# An antibody interface on a YdeI/OmpD-associated protein

The surface considered here is a helical stretch and an adjoining loop of the target, a bacteriocin-protection protein of the YdeI or OmpD-associated family. The binder is an antibody Fv, altered in successive trials and compared each time with the parent, the best design so far. All structures and binding effects are computed predictions, and none has been measured.

Target sequence: MPDDIRKALKDRGLYGKYEERPPYQQNDYIGWIDQAKREGTRDKRIRHMLDELEAGGLYMKTRWTG

Starting design: VH: QVQLQQPGAELVKPGASVKLSCKASGYIFTPGRYHWVKQRPGRGLEWIGRILEDVDWTKYNEKFKSKATLTVDKPSSTAYMQLSSLTSEDSAVYYCARNDVHSPVLGAYWGQGTTVTVSS VL: QAVVTQESALTTSPGETVTLTCRSSTGVVKKNNGANWVQEKPDHLFTGLIGGTSKRAPGVPARFSGSLIGNKAALTITGAQTEDEAIYFCALNYNLVVVFGGGTKLTVL

Here is the predicted structure of the unmutated complex.
Amino acid sequence: MPDDIRKALKDRGLYGKYEERPPYQQNDYIGWIDQAKREGTRDKRIRHMLDELEAGGLYMKTRWTG
Amino acid sequence: QVQLQQPGAELVKPGASVKLSCKASGYIFTPGRYHWVKQRPGRGLEWIGRILEDVDWTKYNEKFKSKATLTVDKPSSTAYMQLSSLTSEDSAVYYCARNDVHSPVLGAYWGQGTTVTVSS
Amino acid sequence: QAVVTQESALTTSPGETVTLTCRSSTGVVKKNNGANWVQEKPDHLFTGLIGGTSKRAPGVPARFSGSLIGNKAALTITGAQTEDEAIYFCALNYNLVVVFGGGTKLTVL
Repeated sequence: MPDDIRKALKDRGLYGKYEERPPYQQNDYIGWIDQAKREGTRDKRIRHMLDELEAGGLYMKTRWTG
Repeated sequence: QVQLQQPGAELVKPGASVKLSCKASGYIFTPGRYHWVKQRPGRGLEWIGRILEDVDWTKYNEKFKSKATLTVDKPSSTAYMQLSSLTSEDSAVYYCARNDVHSPVLGAYWGQGTTVTVSS
Repeated sequence: QAVVTQESALTTSPGETVTLTCRSSTGVVKKNNGANWVQEKPDHLFTGLIGGTSKRAPGVPARFSGSLIGNKAALTITGAQTEDEAIYFCALNYNLVVVFGGGTKLTVL
């Protein structure tokens, strides 16, 4: 896990919710964030992941009831 | 129960492009994840890439990144793979596989495959 | 690139338990490798059986189970049936890249 993503998860208290997600969702979030070429896009994708983890029931804009 | 319809065969010339389709039908209640897989005789299965229906995000095997382009048309529930600059190495059977986007199963449902033959 | 290795062939009999294995060249197969098992029957009939190591696809009979055993992923068929004669591929995920094994031909005699 990249250091900036780990810090963002910890700063918002969402690391536990991230770890509760199935491995494929964890992998998809990290891979999606890492595919961003620009720092601004990367930051938006990190915020998107954090918002979905906080709200629950969402994974990559798709309803998930896990 | 979801069914994936692929054309059976495509005969194409070297240097051309082909766009393969994969139409999902049946009881589809959630957005899908589509995977594309290449099979050559004696060579097993090669994963080409995947596309998520509701997110503008596609992941490719690096081997195929300049060969394949994956798209999806949500209204028709049809996934597409375009193969460019065809050579004899591209002659193979190409499968699409789908499952609901929130399932860890790569593809619960598979198409019957499209046989692409590249010949001069 | 990682290499995924499976037994090339196995033979079993109806009613017996058989285990197919899936080994990674990079080391121990873990949950984040998201092991998948796919069945191929004659005329290119592919069916997804298992994903995420142990999650059965809808409609897959309960005799099929997935697990991690030692350093490998495993597909266990408890009470094999004659219709289970097929080729079984495993696939492992490496940072979103999926790698298939060479497949195991299962014969049920």

Numbering is sequential along each chain. Binder residues are marked heavy-chain or light-chain, and all others belong to the target.

## The helical face and the adjoining loop

With light-chain leucine 96 to asparagine installed, the Fv is predicted to be a better binder. The starting design cannot be placed reliably on the target, whereas the new CDR-L3 amide hydrogen-bonds to Asp28 and the backbone of Asn27. This polar patch plausibly suits an amide better than a hydrocarbon, and the substitution is carried forward.

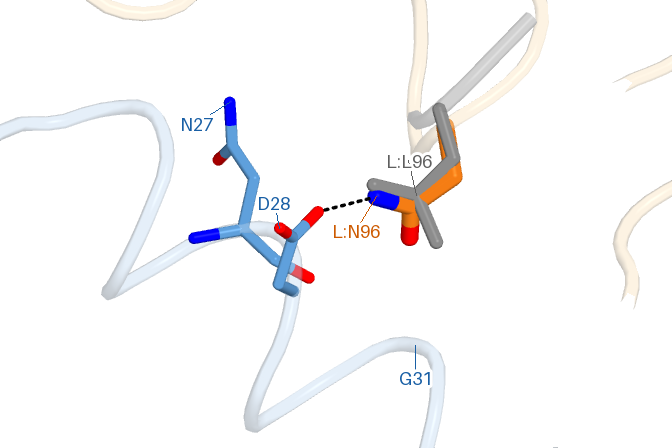
Light-chain leucine 96 (gray) to asparagine (orange), with the target's Asn27, Asp28 and Gly31 in blue. Dashes in these pictures mark polar contacts in a single prediction; only those that persist from model to model count as bonds in the text.

The complex bearing heavy-chain valine 101 to serine is predicted to be looser than the parent's. In CDR-H3, valine rests against Thr62, while serine only grazes Tyr24 and Tyr59. The smaller, polar side chain probably offers too little packing surface, and valine stays.

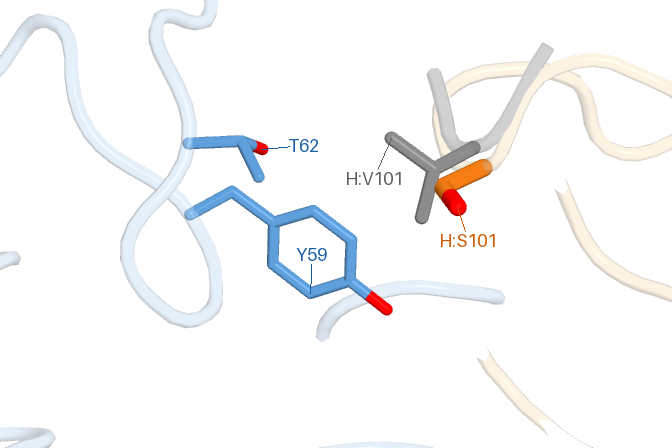
Heavy-chain valine 101 to serine, with the target's Tyr59 and Thr62.

When the substitution is heavy-chain valine 101 to methionine, the binder's hold is expected to tighten. Methionine lies against Tyr59 and Met60 in place of Thr62. Heavy-chain His102 also gains contact with Tyr59, although heavy-chain Pro31 leaves Thr62. A longer, flexible nonpolar side chain seems to fit this loop better, and the variant becomes the parent.

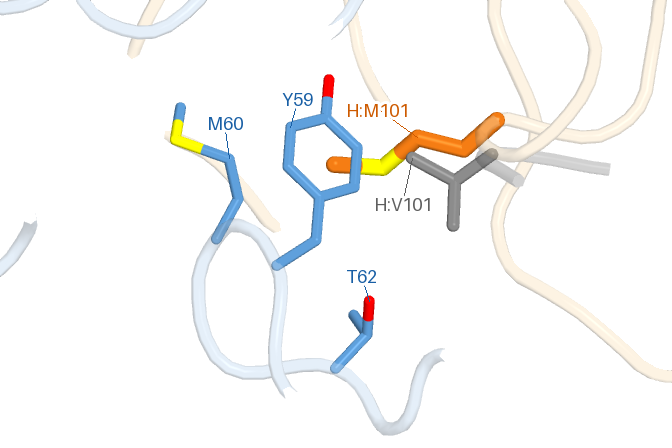
Heavy-chain valine 101 to methionine, with the target's Tyr59, Met60 and Thr62.

For heavy-chain arginine 33 to isoleucine, the model expects binding to fall sharply. This CDR-H1 arginine forms a salt bridge with Asp28 and a hydrogen bond to Tyr59. An isoleucine side chain can make neither, which may explain why the variant has no dependable binding orientation.

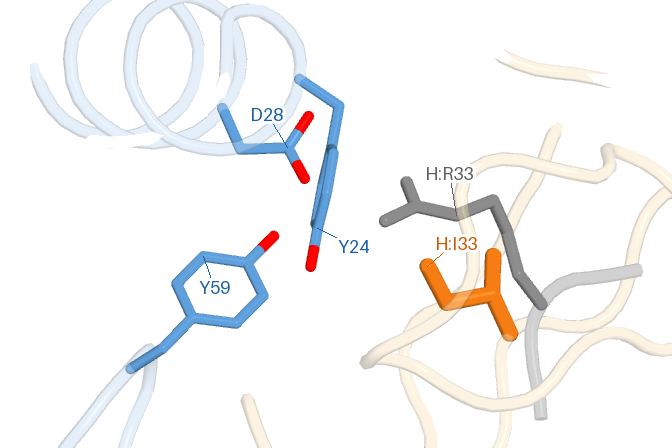
Heavy-chain arginine 33 to isoleucine, with the target's Tyr24, Asp28 and Tyr59.

## The end of the helix and the loop backbone

The variant combining heavy-chain serine 103 to histidine with light-chain asparagine 32 to serine is predicted to engage the target less strongly than the parent. Heavy-chain position 103 still only brushes Tyr24, and light-chain position 32, in CDR-L1, keeps its backbone hydrogen bond to Asn27. The contacts do not explain the decline, and neither substitution is kept.

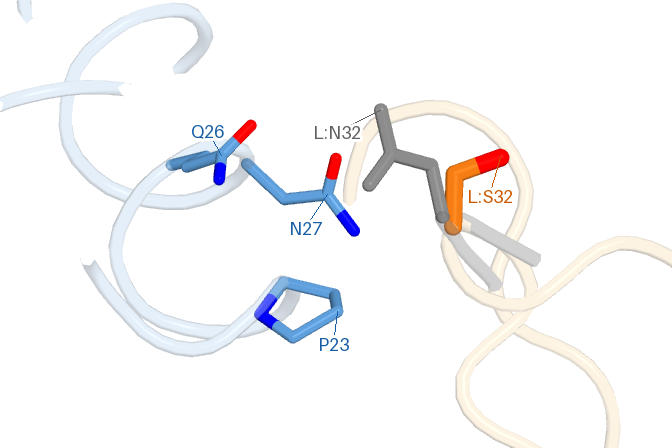
Light-chain asparagine 32 to serine, with the target's Pro23, Gln26 and Asn27.

Light-chain asparagine 32 to glycine registers a drop in predicted affinity. The backbone bond to Asn27 again survives, while heavy-chain Pro31 regains Thr62 and heavy-chain His102 loses Tyr59. Glycine may make CDR-L1 too flexible, but the local contacts show no clear cause.

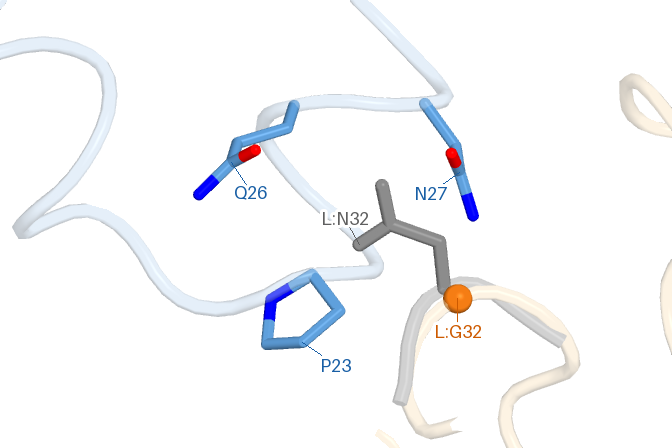
Light-chain asparagine 32 to glycine, with the target's Pro23, Gln26 and Asn27.

With heavy-chain aspartate 54 to serine in place, the Fv is predicted to be a far better binder. The CDR-H2 aspartate has no stable partner on the target, whereas serine hydrogen-bonds to the backbone of Met60. Heavy-chain Val55 now meets Lys61, and heavy-chain Pro31 and His102 both meet Thr62. A hydroxyl can donate a hydrogen bond where a carboxylate cannot, which may let the loops settle together. Serine is carried forward.

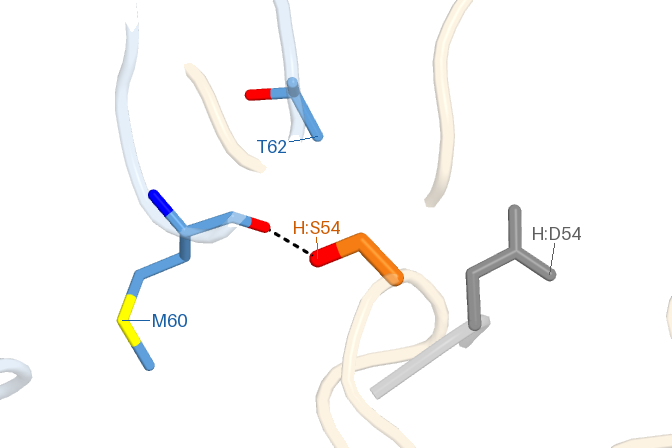
Heavy-chain aspartate 54 to serine, with the target's Met60 and Thr62.

The complex bearing heavy-chain serine 103 to aspartate is predicted to be about as tight as the parent's. Both residues merely skim Tyr24. Heavy-chain Arg33 loses its bonds to Asp28 and Tyr59, so the contacts leave the unchanged outcome unexplained. The parent is retained.

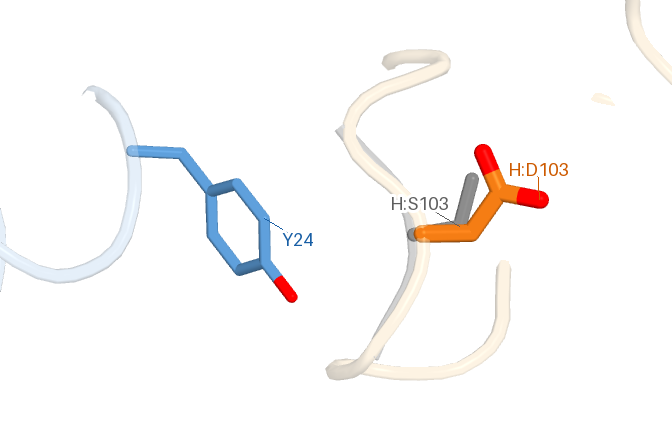
Heavy-chain serine 103 to aspartate, with the target's Tyr24.

## Around Gly31 and Met60

Given light-chain asparagine 96 to histidine, the binder's hold is expected to loosen greatly. Histidine keeps the bond to the Asn27 backbone and lies against Asn27, Asp28 and Gly31, but loses the hydrogen bond to Asp28. Added packing apparently cannot replace a well-placed polar contact here.

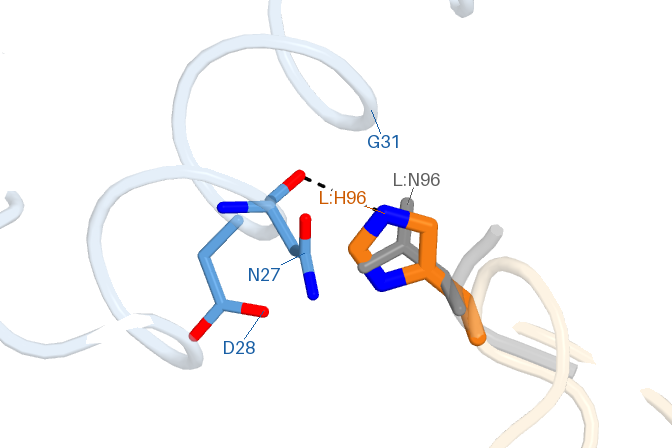
Light-chain asparagine 96 to histidine, with the target's Asn27, Asp28 and Gly31.

For heavy-chain tryptophan 57 to arginine, the model expects a steep fall in binding. The CDR-H2 indole covers Asp28, Gly31, Trp32, Gln35 and Met60, and hydrogen-bonds to Gln35. With arginine, no reliable complex emerges. Because Gly31 has no side chain, it probably leaves a shallow hollow that a broad ring fills better than a flexible, charged chain.

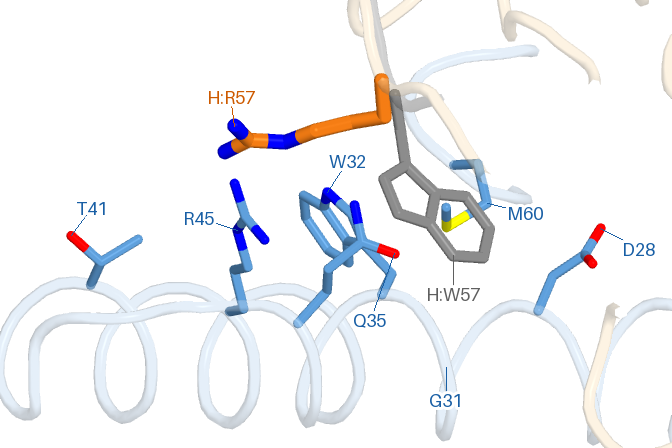
Heavy-chain tryptophan 57 to arginine, overlaid on the parent's pose, with target residues including Gly31, Trp32, Gln35 and Met60.

The heavy-chain serine 54 to glycine variant is predicted to bind less strongly than the parent. The hydrogen bond to the Met60 backbone disappears, as does the contact between heavy-chain Val55 and Lys61. This suggests that serine contributes something of its own, beyond removing the original negative charge.

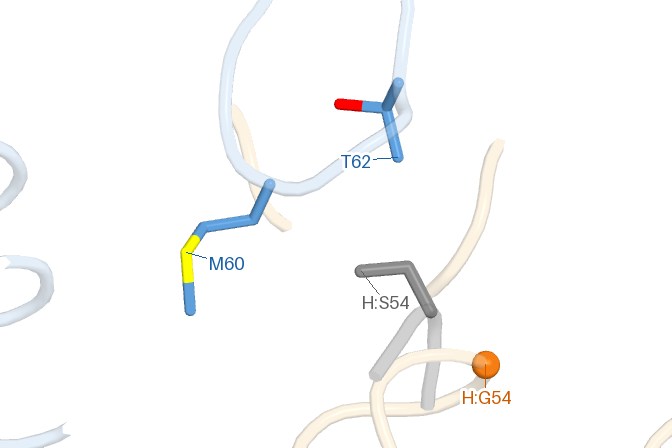
Heavy-chain serine 54 to glycine, with the target's Met60 and Thr62.

## Around Pro23 and Tyr24

Together, heavy-chain serine 103 to asparagine and light-chain asparagine 32 to glutamine register a rise in predicted affinity. The heavy-chain residue still makes only glancing contact with Tyr24. The light-chain glutamine keeps its backbone bond to Asn27, adds hydrogen bonds to Gln26, Asn27 and the Pro23 backbone, and rests against Pro23 and Asn27. Its extra methylene plausibly brings the amide within reach, although this trial isolates neither substitution. Both are carried forward.

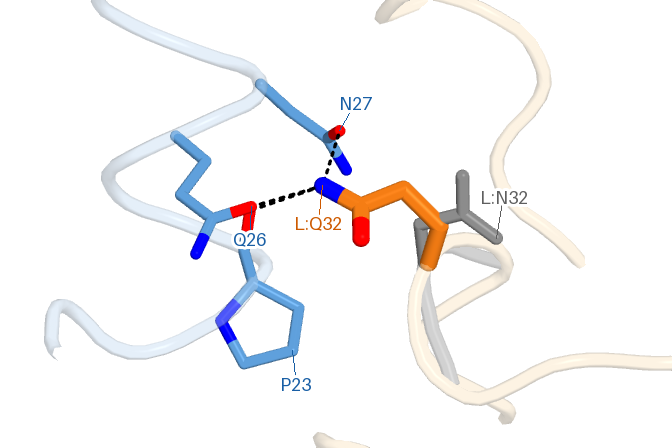
Light-chain asparagine 32 to glutamine, with the target's Pro23, Gln26 and Asn27.

With heavy-chain histidine 102 to phenylalanine installed, the Fv is predicted to be a roughly equivalent binder. Both residues bond to Tyr24 through their backbone and contact Tyr59, Thr62 and Trp64. Phenylalanine gives up hydrogen bonds to Thr62 and the Arg63 backbone but leans on Arg63, while heavy-chain Thr30, Arg33 and Leu52 gain contact with Thr62, Tyr24 and Met60, respectively. The packing may offset the lost bonds, and histidine stays.

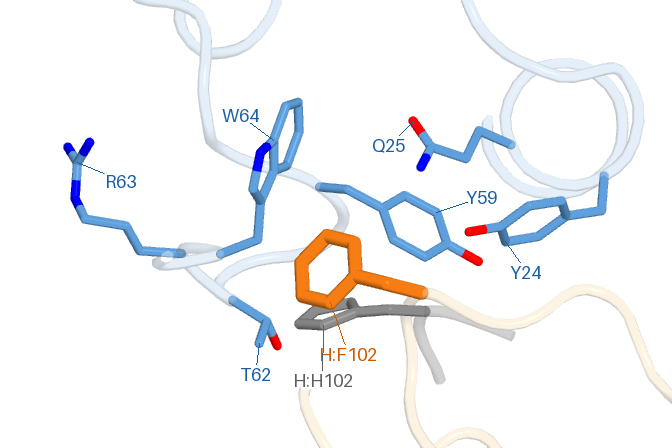
Heavy-chain histidine 102 to phenylalanine, with target residues including Tyr24, Tyr59, Thr62, Arg63 and Trp64.

## Asp28 and its neighbours

The complex bearing heavy-chain arginine 33 to lysine and heavy-chain tryptophan 57 to histidine is predicted to be far looser than the parent's. Lysine preserves the Asp28 salt bridge but not the Tyr59 bond. Histidine still covers Gly31, Trp32 and Gln35, but loses Asp28, Met60 and the hydrogen bond to Gln35. Heavy-chain Met101 also parts from Thr62, and light-chain Asn96 loses its bond to Asp28. Either smaller side chain could contribute to the decline.

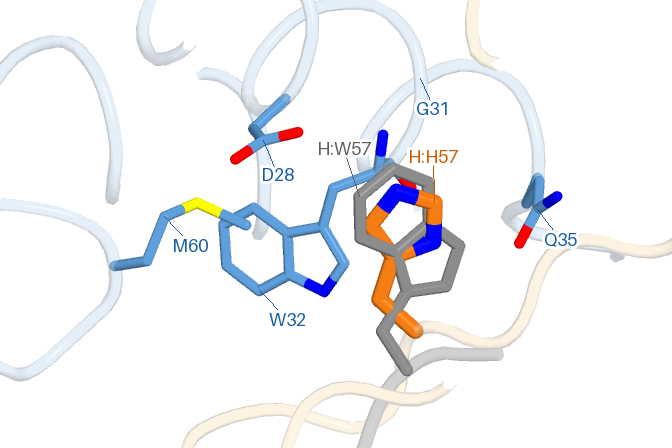
Heavy-chain tryptophan 57 to histidine, with the target's Asp28, Gly31, Trp32, Gln35 and Met60.

Given heavy-chain arginine 33 to tryptophan, the binder's hold is expected to loosen. The ring scarcely reaches arginine's partners, Asp28 and Tyr59, and heavy-chain His102 loses its Tyr59 packing and its bonds to Tyr24 and Thr62. New contacts, including a salt bridge from heavy-chain Arg50 to Asp28, may cushion the loss.

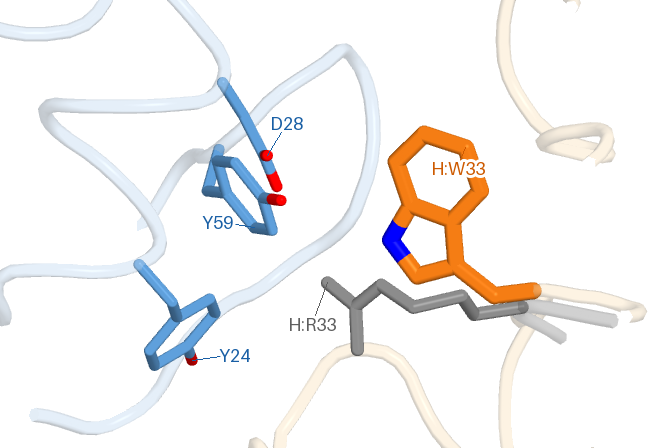
Heavy-chain arginine 33 to tryptophan, with the target's Tyr24, Asp28 and Tyr59.

For light-chain asparagine 96 to arginine, the model expects binding to fall sharply. Arginine lies against Asn27 and Gly31 without either of asparagine's hydrogen bonds, and it is heavy-chain Arg50 that gains a salt bridge with Asp28. Light-chain Gln32 also loses its Pro23 bond and Asn27 packing. The long side chain seems to fit poorly, despite the nearby acid.

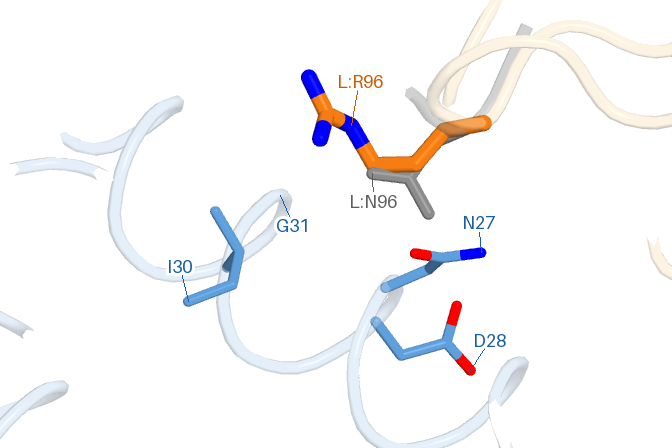
Light-chain asparagine 96 to arginine, with the target's Asn27, Asp28, Ile30 and Gly31.

The variant combining heavy-chain methionine 101 to glutamine with light-chain asparagine 96 to serine is predicted to engage the target far less strongly. Glutamine trades methionine's packing, on Tyr59 and Thr62 in this parent, for a bond to the Met60 backbone. Serine keeps the bond to the Asn27 backbone but misses Asp28, and heavy-chain His102 loses Tyr59 and Thr62. The cost cannot be assigned to either substitution alone.

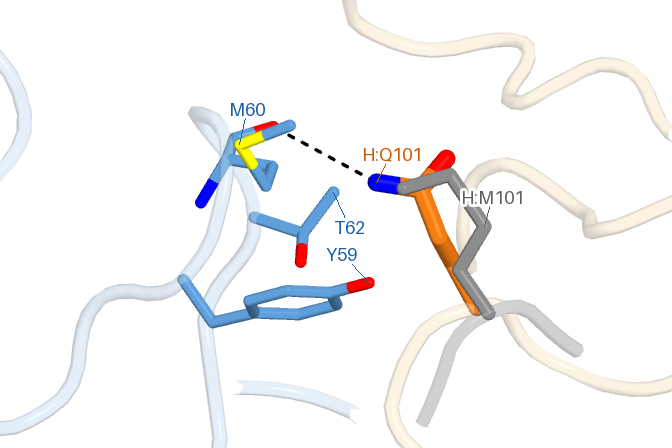
Heavy-chain methionine 101 to glutamine, with the target's Tyr59, Met60 and Thr62.

Heavy-chain tryptophan 57 to tyrosine lowers predicted affinity. Tyrosine covers Gly31, Trp32 and Gln35 but loses Asp28, Met60 and the Gln35 hydrogen bond, and light-chain Asn96 no longer bonds to Asp28. Heavy-chain Asp56 gains backbone bonds to Trp32 and Arg45 and a salt bridge with Arg45, which apparently do not make up for the smaller ring.

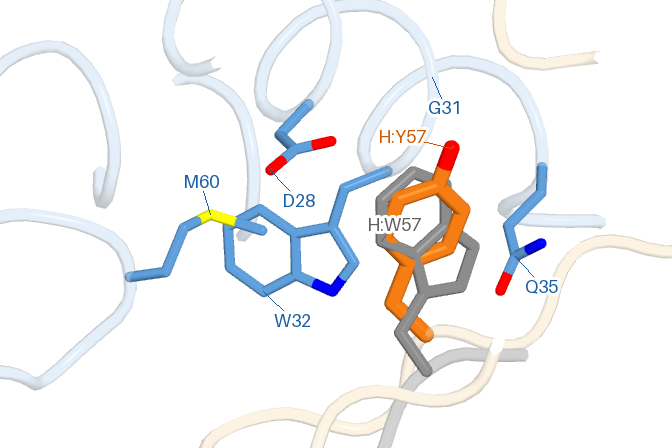
Heavy-chain tryptophan 57 to tyrosine, with the target's Asp28, Gly31, Trp32, Gln35 and Met60.

## The assembled interface

The best design carries heavy-chain Ser54, Met101 and Asn103 with light-chain Gln32 and Asn96. Its interface is modelled with confidence, and it is predicted to bind far better than the starting design.

Final design: VH: QVQLQQPGAELVKPGASVKLSCKASGYIFTPGRYHWVKQRPGRGLEWIGRILESVDWTKYNEKFKSKATLTVDKPSSTAYMQLSSLTSEDSAVYYCARNDMHNPVLGAYWGQGTTVTVSS VL: QAVVTQESALTTSPGETVTLTCRSSTGVVKKQNGANWVQEKPDHLFTGLIGGTSKRAPGVPARFSGSLIGNKAALTITGAQTEDEAIYFCALNYNNVVVFGGGTKLTVL

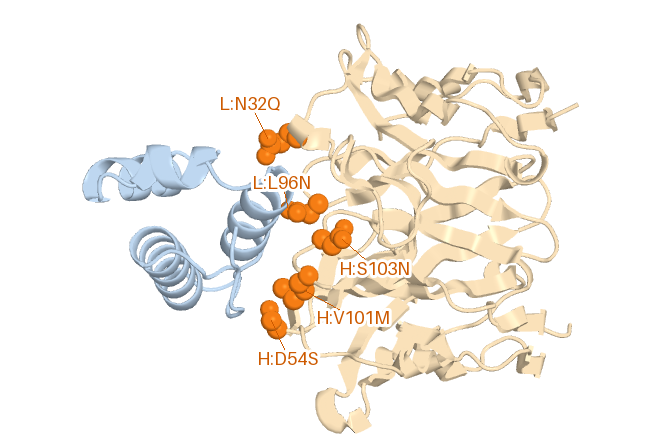
The final complex, with the target in pale blue, the binder in pale orange and side chains that differ from the start as orange spheres.

On the helical face, the predictions favor a broad indole at heavy-chain position 57, an arginine linking Asp28 and Tyr59 at heavy-chain position 33, and a compact amide bonding to Asn27 and Asp28 at light-chain position 96. They also favor glutamine at light-chain position 32, although it is tested only alongside heavy-chain Asn103.

Along the target's loop, they favor a small hydrogen-bond donor at heavy-chain position 54, a long nonpolar side chain at heavy-chain position 101, and a histidine or phenylalanine ring at heavy-chain position 102. The heavy-chain choices to avoid are hydrophobic residues at 33, aspartate or glycine at 54, smaller rings or arginine at 57, and serine at 101. The light-chain choices to avoid are glycine at 32 and greasy or bulky side chains at 96, where added contact is not predicted to repay the lost hydrogen bonding.